# Shaping a minibinder for a DUF6916 domain-containing protein

Target, a DUF6916 domain-containing protein from Nitrospirillum amazonense: MLGELKAEHFLPLIDQDFTVTYPDYQETLKLYEIEHGKKSVAPGRFRDPFSLFFNGSDPERVLNQQIHPVTHPTLGTLEIFLVPLGRNENGTFYYQAVFS

Starting minibinder, 93 residues: MTIDELIDLLDARFGISDEIKENIRKALEKKENRESLGIDIDDVDEDDVFYISIKGDNEKGTYTFTFFFENFGFIITITVTKDGDVTVTRTNI

Predicted complex (target, then binder):
Amino acid sequence: MLGELKAEHFLPLIDQDFTVTYPDYQETLKLYEIEHGKKSVAPGRFRDPFSLFFNGSDPERVLNQQIHPVTHPTLGTLEIFLVPLGRNENGTFYYQAVFS
Amino acid sequence: MTIDELIDLLDARFGISDEIKENIRKALEKKENRESLGIDIDDVDEDDVFYISIKGDNEKGTYTFTFFFENFGFIITITVTKDGDVTVTRTNI
């Protein structure tokens, strides 16, 4: 399922909320940027690489660099590897998800 | 690279709507906007684009497309509003 996603599936979801939910914790991620690389010509490659960039909402807790269950009403729950990149000026964190 | 090739590249990568395509096309057909793109866009192809990013703001109703021609030392930014206004800029890097 994740291997079939393309950048175009996320274009209409820019500026929308995605939710990361655990029994005792929930974080809201807002998709703010999609980055699309060059078309791959390597043998065995099936998808052009792209990245999603998210702003979190919680300035007191960073999501660890690991696979997280990320939910959106249109896509359902996806198992996405999130990389925390840094902290915004308002104290919240921002993240990258690479799809290659 | 032509106007149509640029629009086709955006569509191939992001699946943009026909409304966005038409608004970008109208803007790029204006002489002042084509002059902002400059001769450098005429000297590059689709394969010269290192990557394209898109940022959106649903509250403002804008999308901003940024084309990175890293090996040629410039970027092109196209901002589209929900009212159909398009701004085109070139930045040397």

The site centres on a target strand running from Tyr32 to His36, which includes the acidic Glu33 and Glu35 and leads into a loop bearing Lys38 and Lys39. Alongside it, target Ala7, Leu11, Ile14 and Ile34 form a hydrophobic patch bordered by Glu8 and Asp15. The binder pairs its first strand with the target strand through backbone hydrogen bonds, while its first helix and second strand reach over the patch.

Every structure and effect here comes from computing and comparing models, not from measurement. Each design is built from the current lead, initially the starting sequence, and judged against it.

## The first helix and the paired strands

If Arg13Glu, Gly15Ser and Ile16Val were the only differences from the current lead, would binding remain the same? No, it is predicted to decrease, and the starting design stays. Binder Glu13 hydrogen-bonds to target His36 but sits near target Asp48, while Ser15 gains a hydrogen bond to target Glu8. Position 16 still only grazes target Leu11, and binder Ile54 loses its packing against target Ile34. Repulsion between Glu13 and Asp48 may contribute, though no change is tested alone.

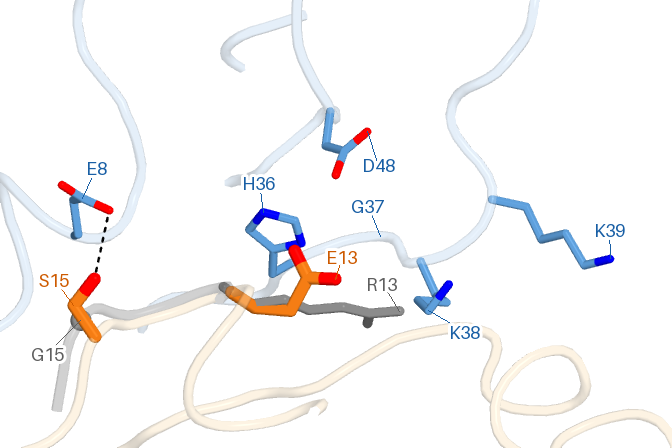
Arg13Glu and Gly15Ser, with old side chains in gray, new ones in orange, and target residues including Glu8, His36 and Asp48 in blue. Throughout, dashed lines are the polar contacts of just the one model drawn; a bond that most other predictions lack is treated as absent in the text.

What is the binding outcome of Tyr51Arg? Predicted binding improves, and this design becomes the current lead. Tyrosine simply rests against target Glu35, whereas arginine keeps that contact and adds a salt bridge. Binder Phe50 also gains a backbone hydrogen bond with target Lys38. Giving the acid a positively charged partner is the likely benefit.

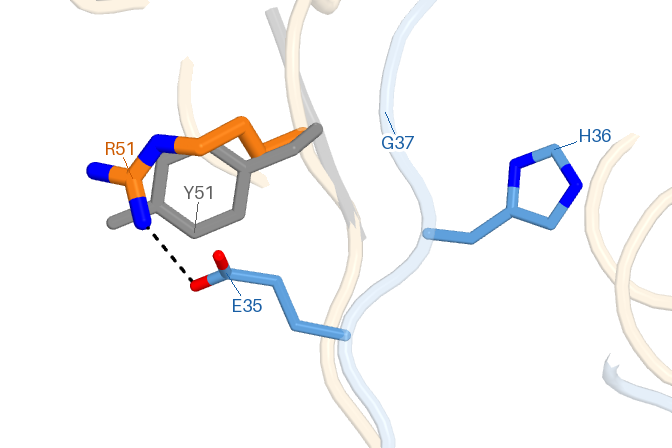
Tyr51Arg beside target Glu35, His36 and Gly37.

Does the design with Phe14Met, Arg51Pro and Ile52Ala represent an improvement in binding? No, it is a large predicted regression, and the lead is unchanged. No reliable bound arrangement emerges, so the new contacts are unknown. In the lead, Phe14 covers part of the hydrophobic patch, Arg51 pairs with target Glu35, and the Ile52 backbone bonds to target His36. Proline removes the charge and generally disrupts strands, making it a plausible but unproven cause.

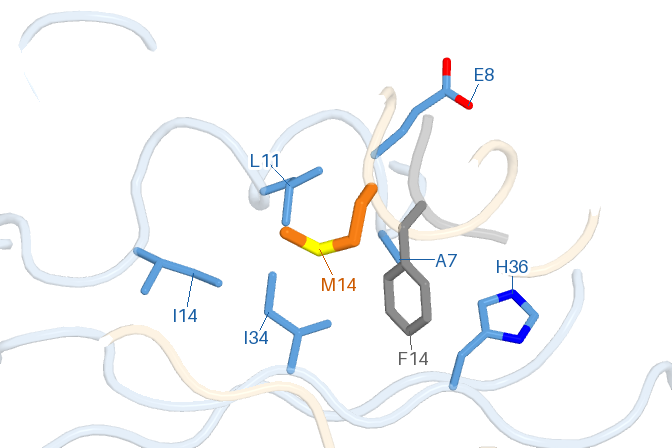
Phe14Met, laid onto the earlier design's pose, near target Ala7, Leu11, Ile34 and His36.

## The flanks of the site

Would binding stay the same with Arg13Ile and Tyr63Arg? No, it is expected to increase, and both changes carry forward. Binder Ile13 lies against target His36, as the arginine does in the previous lead. Arg63 settles against target Ile14, which the tyrosine only brushes. Binder Gly56 adds a backbone hydrogen bond with target Tyr32, although Phe14 loses contact with target His36. Longer strand pairing may explain the gain, but neither change can take the credit alone.

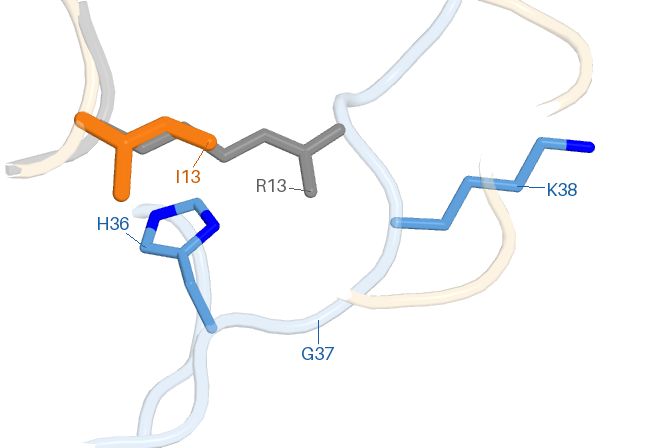
Arg13Ile near target His36, Gly37 and Lys38.

How would you characterise the effect of Val49His with Asn58His? Modelled binding is greatly impaired, and neither change is kept. Binder position 49 moves from a faint contact with target Lys38 to packing against Lys39. His58 keeps its backbone hydrogen bond to target Asp15 but lacks the one made by asparagine's side chain. That loss may matter, and new contacts from binder Leu9 and Phe50 to target Lys38 do not rescue the design.

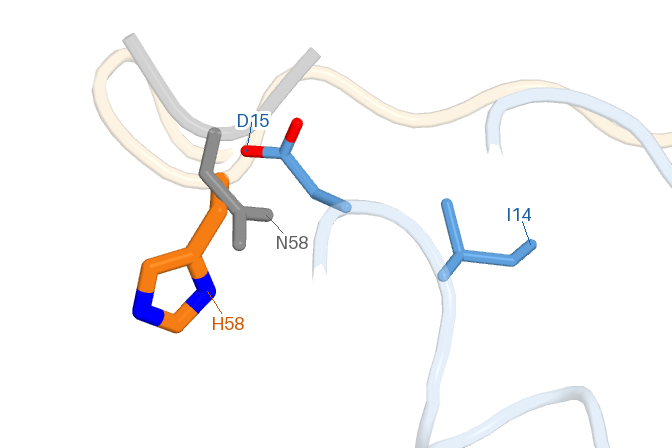
Asn58His beside target Ile14 and Asp15.

## The hydrophobic patch

Do Phe14Leu, Ile52Trp and Ser53Gly together improve binding? No, the prediction is a severe regression, so the lead stands. Binder Trp52 adds packing against target Leu11 and His36, but Leu14 hardly reaches the patch. Gly53 gives up serine's hydrogen bond to target Glu33 and its packing against Glu33 and Glu35, while binder Arg51 also loses packing against Glu35. A flexible glycine beside a bulky tryptophan may unsettle the strand.

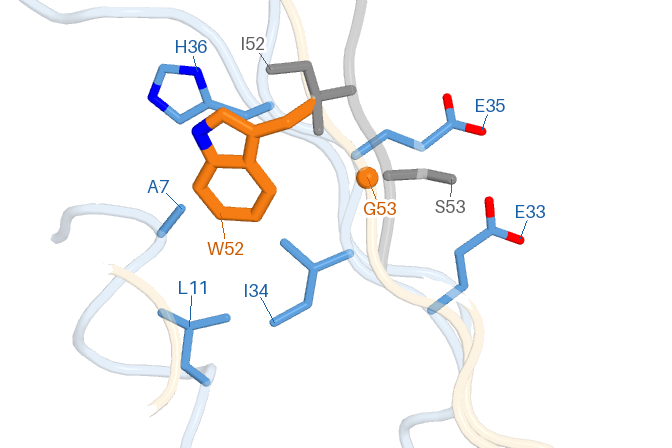
Ile52Trp and Ser53Gly with target Leu11, Glu33, Glu35 and His36.

If Phe14Val were the only difference, would binding remain the same? Yes, it is predicted to stay about the same, and the lead keeps phenylalanine. The ring touches target Ala7, Leu11 and Ile34, whereas valine reaches only Leu11, and binder Ser53 and Ile54 lose some packing too. The contacts do not explain why this costs so little, but an aromatic ring appears dispensable here.

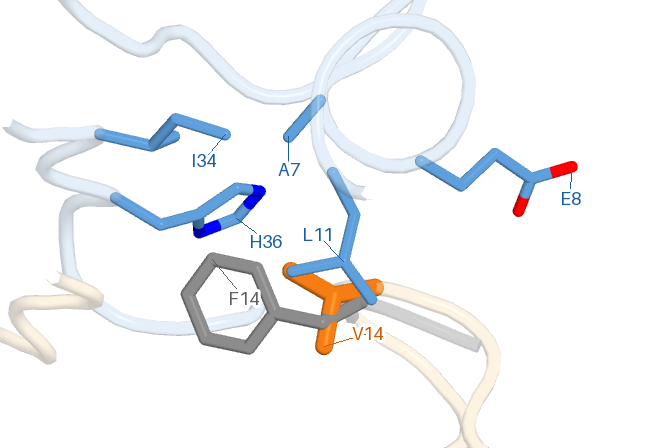
Phe14Val facing target Ala7, Leu11 and Ile34.

## The acidic side chains

What happens to binding with Arg51Asn and Gly56Phe? Computed binding is strongly impaired, and both changes are dropped. Binder Asn51 replaces the salt bridge to target Glu35 with a hydrogen bond. Phe56 gains packing against target Ile14 and Asp15, but nearby binder Asn58 loses its backbone bond to that aspartate. Losing the charge at 51 probably contributes, given the earlier gain from arginine alone.

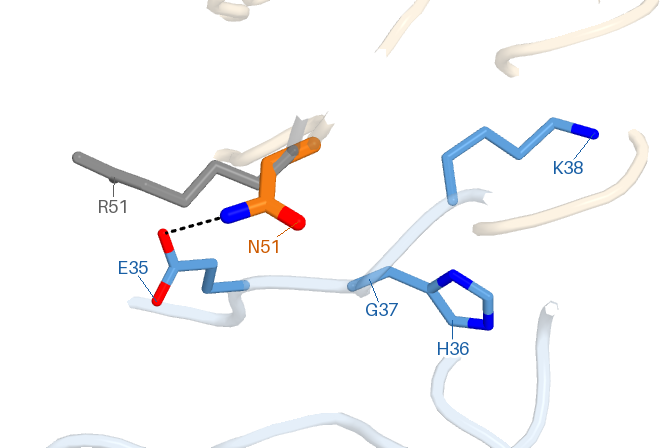
Arg51Asn beside target Glu35 and His36.

Is the design with Lys55Arg and Asn58Pro an improvement? Yes, predicted binding improves, and it becomes the current lead. Where lysine only leans on target Glu33, Arg55 forms a salt bridge with it and also lies against Tyr32. Pro58 still touches target Asp15 but gives up the hydrogen bonds to it. Binder Arg63 now makes a salt bridge with that aspartate and a hydrogen bond to the backbone of target Ile14, while binder Asp57 no longer sits close to Asp15. Better charge pairing seems to be the joint effect.

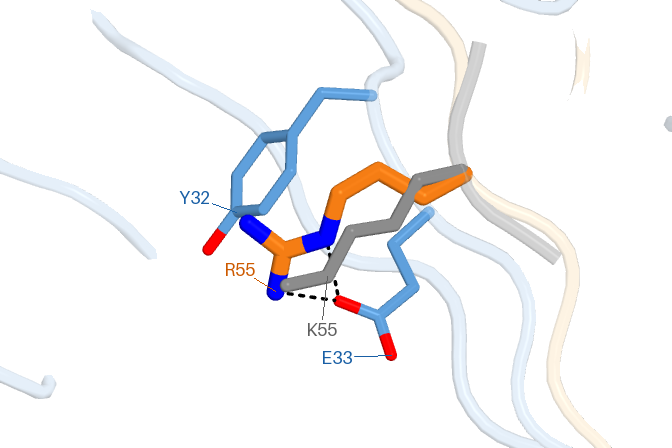
Lys55Arg beside target Tyr32 and Glu33.

Would binding hold steady with Arg51Tyr and Arg55Phe? No, it is predicted to fall sharply, so both arginines stay. In the lead they form salt bridges with target Glu35 and Glu33, which uncharged rings cannot reproduce. The design cannot be placed on the target with confidence, so blaming the missing charges is an inference, though it agrees with the earlier comparison of tyrosine and arginine at 51.

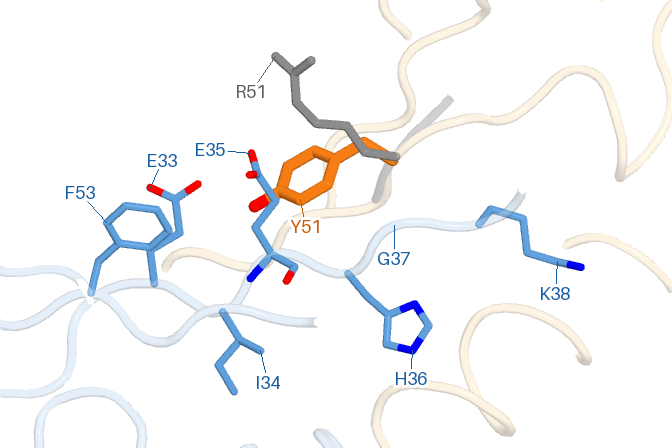
Arg51Tyr, laid onto the earlier design's pose, near target Glu33, Glu35 and His36.

How does binding fare with Ser53Asp and Pro58Asn? It is greatly impaired in the prediction, and the lead holds. Binder Asp53 puts a negative charge close to target Glu33 and Glu35, where serine is neutral. Asn58 hydrogen-bonds to target Ile14 and Asp15, but binder Arg63 loses its hydrogen bond and salt bridge there, and binder Asp57 again approaches Asp15. Both regions plausibly suffer from poorer charge matching.

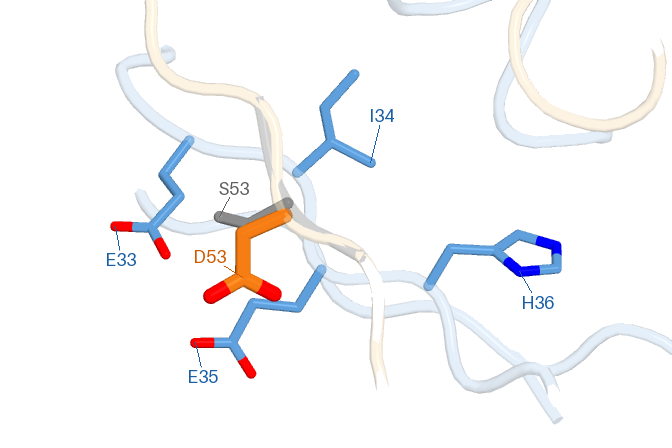
Ser53Asp near target Glu33 and Glu35.

Does Arg63Glu represent an improvement in binding? No, it is a large computed regression, and arginine stays. Arg63 packs against target Ile14, bonds to its backbone and pairs with Asp15, whereas glutamate makes no lasting contact with the target. This single change shows the position's importance in the model. Glutamate cannot donate that hydrogen bond and is probably repelled by the aspartate.

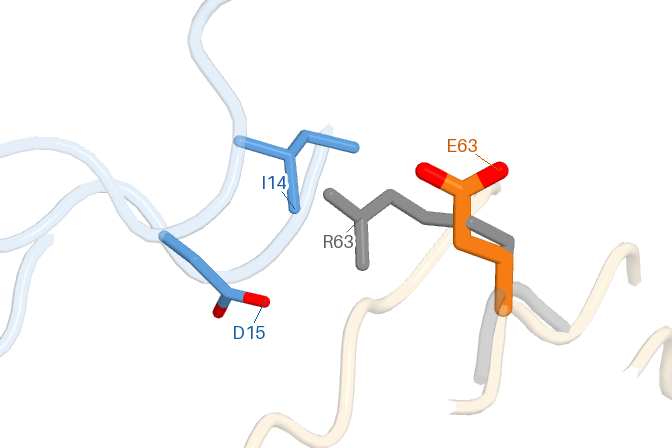
Arg63Glu beside target Ile14 and Asp15.

## The lysine loop and the centre of the interface

If Phe50Leu, Ser53Glu and Ile54Met were the only differences, would binding remain the same? No, it is expected to drop steeply, and none is kept. No dependable complex is predicted, leaving only the lead's contacts to reason from. There, binder Phe50 skims target Gly37 and Lys38, Ser53 touches both strand glutamates, and Ile54 sits in the hydrophobic patch. An acid at 53 is again suspect, although methionine may also fit the patch poorly.

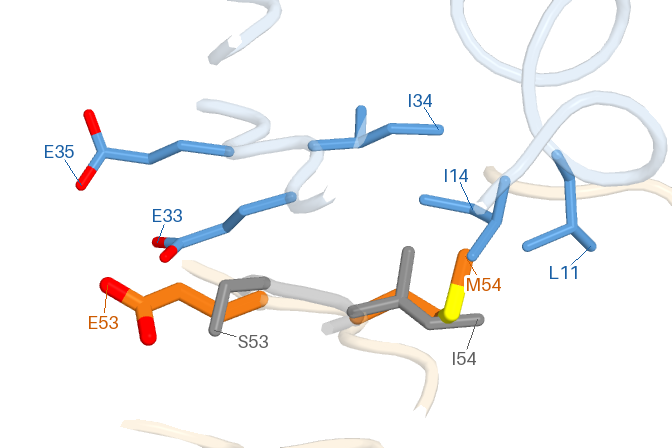
Ile54Met and Ser53Glu, laid onto the earlier design's pose, with target Leu11, Ile14, Glu33, Ile34 and Glu35.

What is the outcome of Val49Thr? Predicted binding is essentially unchanged, so the lead keeps valine. The similarly sized threonine trades a glancing contact with target Lys38 for packing against Lys39. Neither contact seems to contribute much.

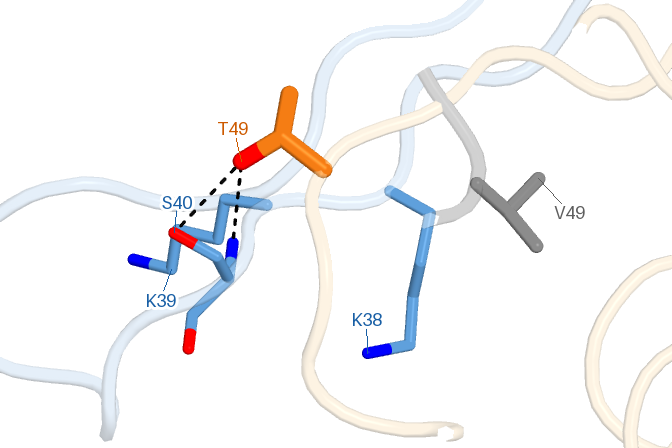
Val49Thr, with the old binder laid onto the new pose, near target Lys38, Lys39 and Ser40.

Do Gly15Asn, Phe50Glu and Ile54Val amount to an improvement? Yes, modelled binding improves, and all three enter the current lead. Binder Asn15 rests against target Glu8, which glycine scarcely reaches. Glu50 turns a marginal contact into a salt bridge and a backbone hydrogen bond with target Lys38, and the backbone of binder Asp47 also bonds to that lysine. Val54 keeps isoleucine's contacts. Engaging Lys38 is an attractive explanation, but the changes are not tested separately.

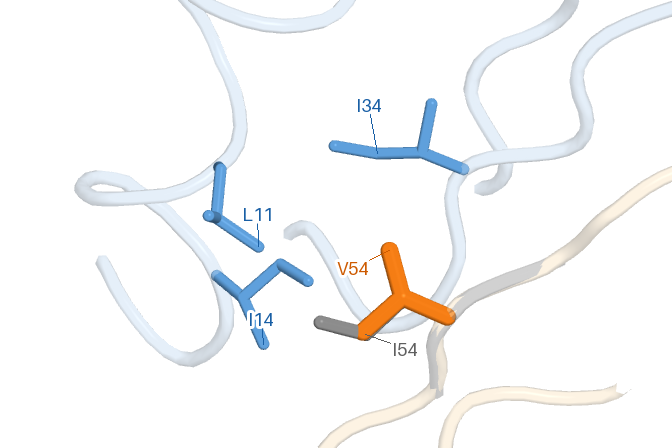
Ile54Val against target Leu11, Ile14 and Ile34.

Would binding remain the same with Val54Ile and Arg63Tyr? No, it is predicted to decrease, and the lead is retained. Either residue at binder position 54 touches target Leu11, Ile14 and Ile34. Tyr63 still lies against target Ile14 but loses the hydrogen bond to its backbone and the salt bridge to Asp15. Those losses are the likelier cause, in keeping with Arg63Glu.

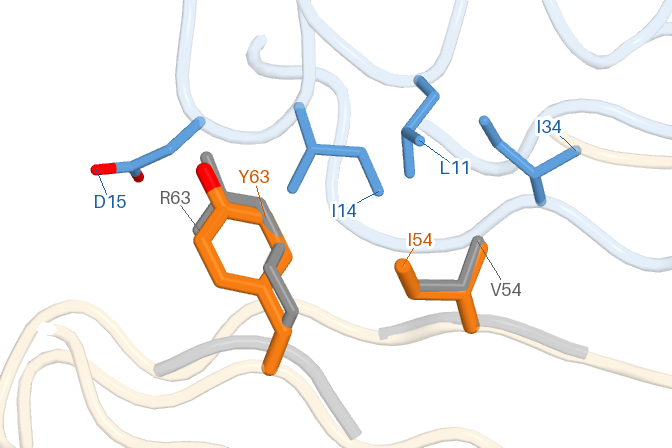
Val54Ile and Arg63Tyr with target Leu11, Ile14, Asp15 and Ile34.

## The whole interface

The best design carries Arg13Ile, Gly15Asn, Phe50Glu, Tyr51Arg, Ile54Val, Lys55Arg, Asn58Pro and Tyr63Arg. It is predicted to bind far better than the start, with a confidently modelled interface.

Its sequence: MTIDELIDLLDAIFNISDEIKENIRKALEKKENRESLGIDIDDVDEDDVERISVRGDPEKGTRTFTFFFENFGFIITITVTKDGDVTVTRTNI

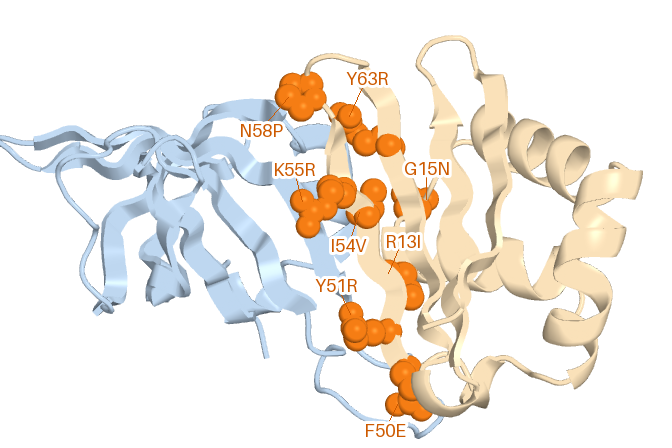
The final complex, with the target in pale blue, the binder in pale orange, and side chains that differ from the start as orange spheres.

The predictions favor a binder strand whose backbone at 50, 52, 54 and 56 pairs with target Lys38, His36, Ile34 and Tyr32, surrounded by complementary charges. Arginine at binder 51, facing target Glu35, and at 63, facing Ile14 and Asp15, has the support of single changes. Binder Arg55 opposite target Glu33, Glu50 opposite Lys38 and Pro58 beside Asp15 are favored within combinations. The hydrophobic patch accepts valine or isoleucine at binder 54, and phenylalanine or valine at 14.

The predictions disfavor giving up the arginines at 51, 55 and 63, with acid at 63 a clear case to avoid. Combined changes also argue for keeping a small, neutral serine at 53, avoiding acids at 13 and 53, and keeping proline and glycine out of the middle of the paired strand. Extra bulk that adds contacts is not enough to improve predicted binding when nearby polar pairings are lost.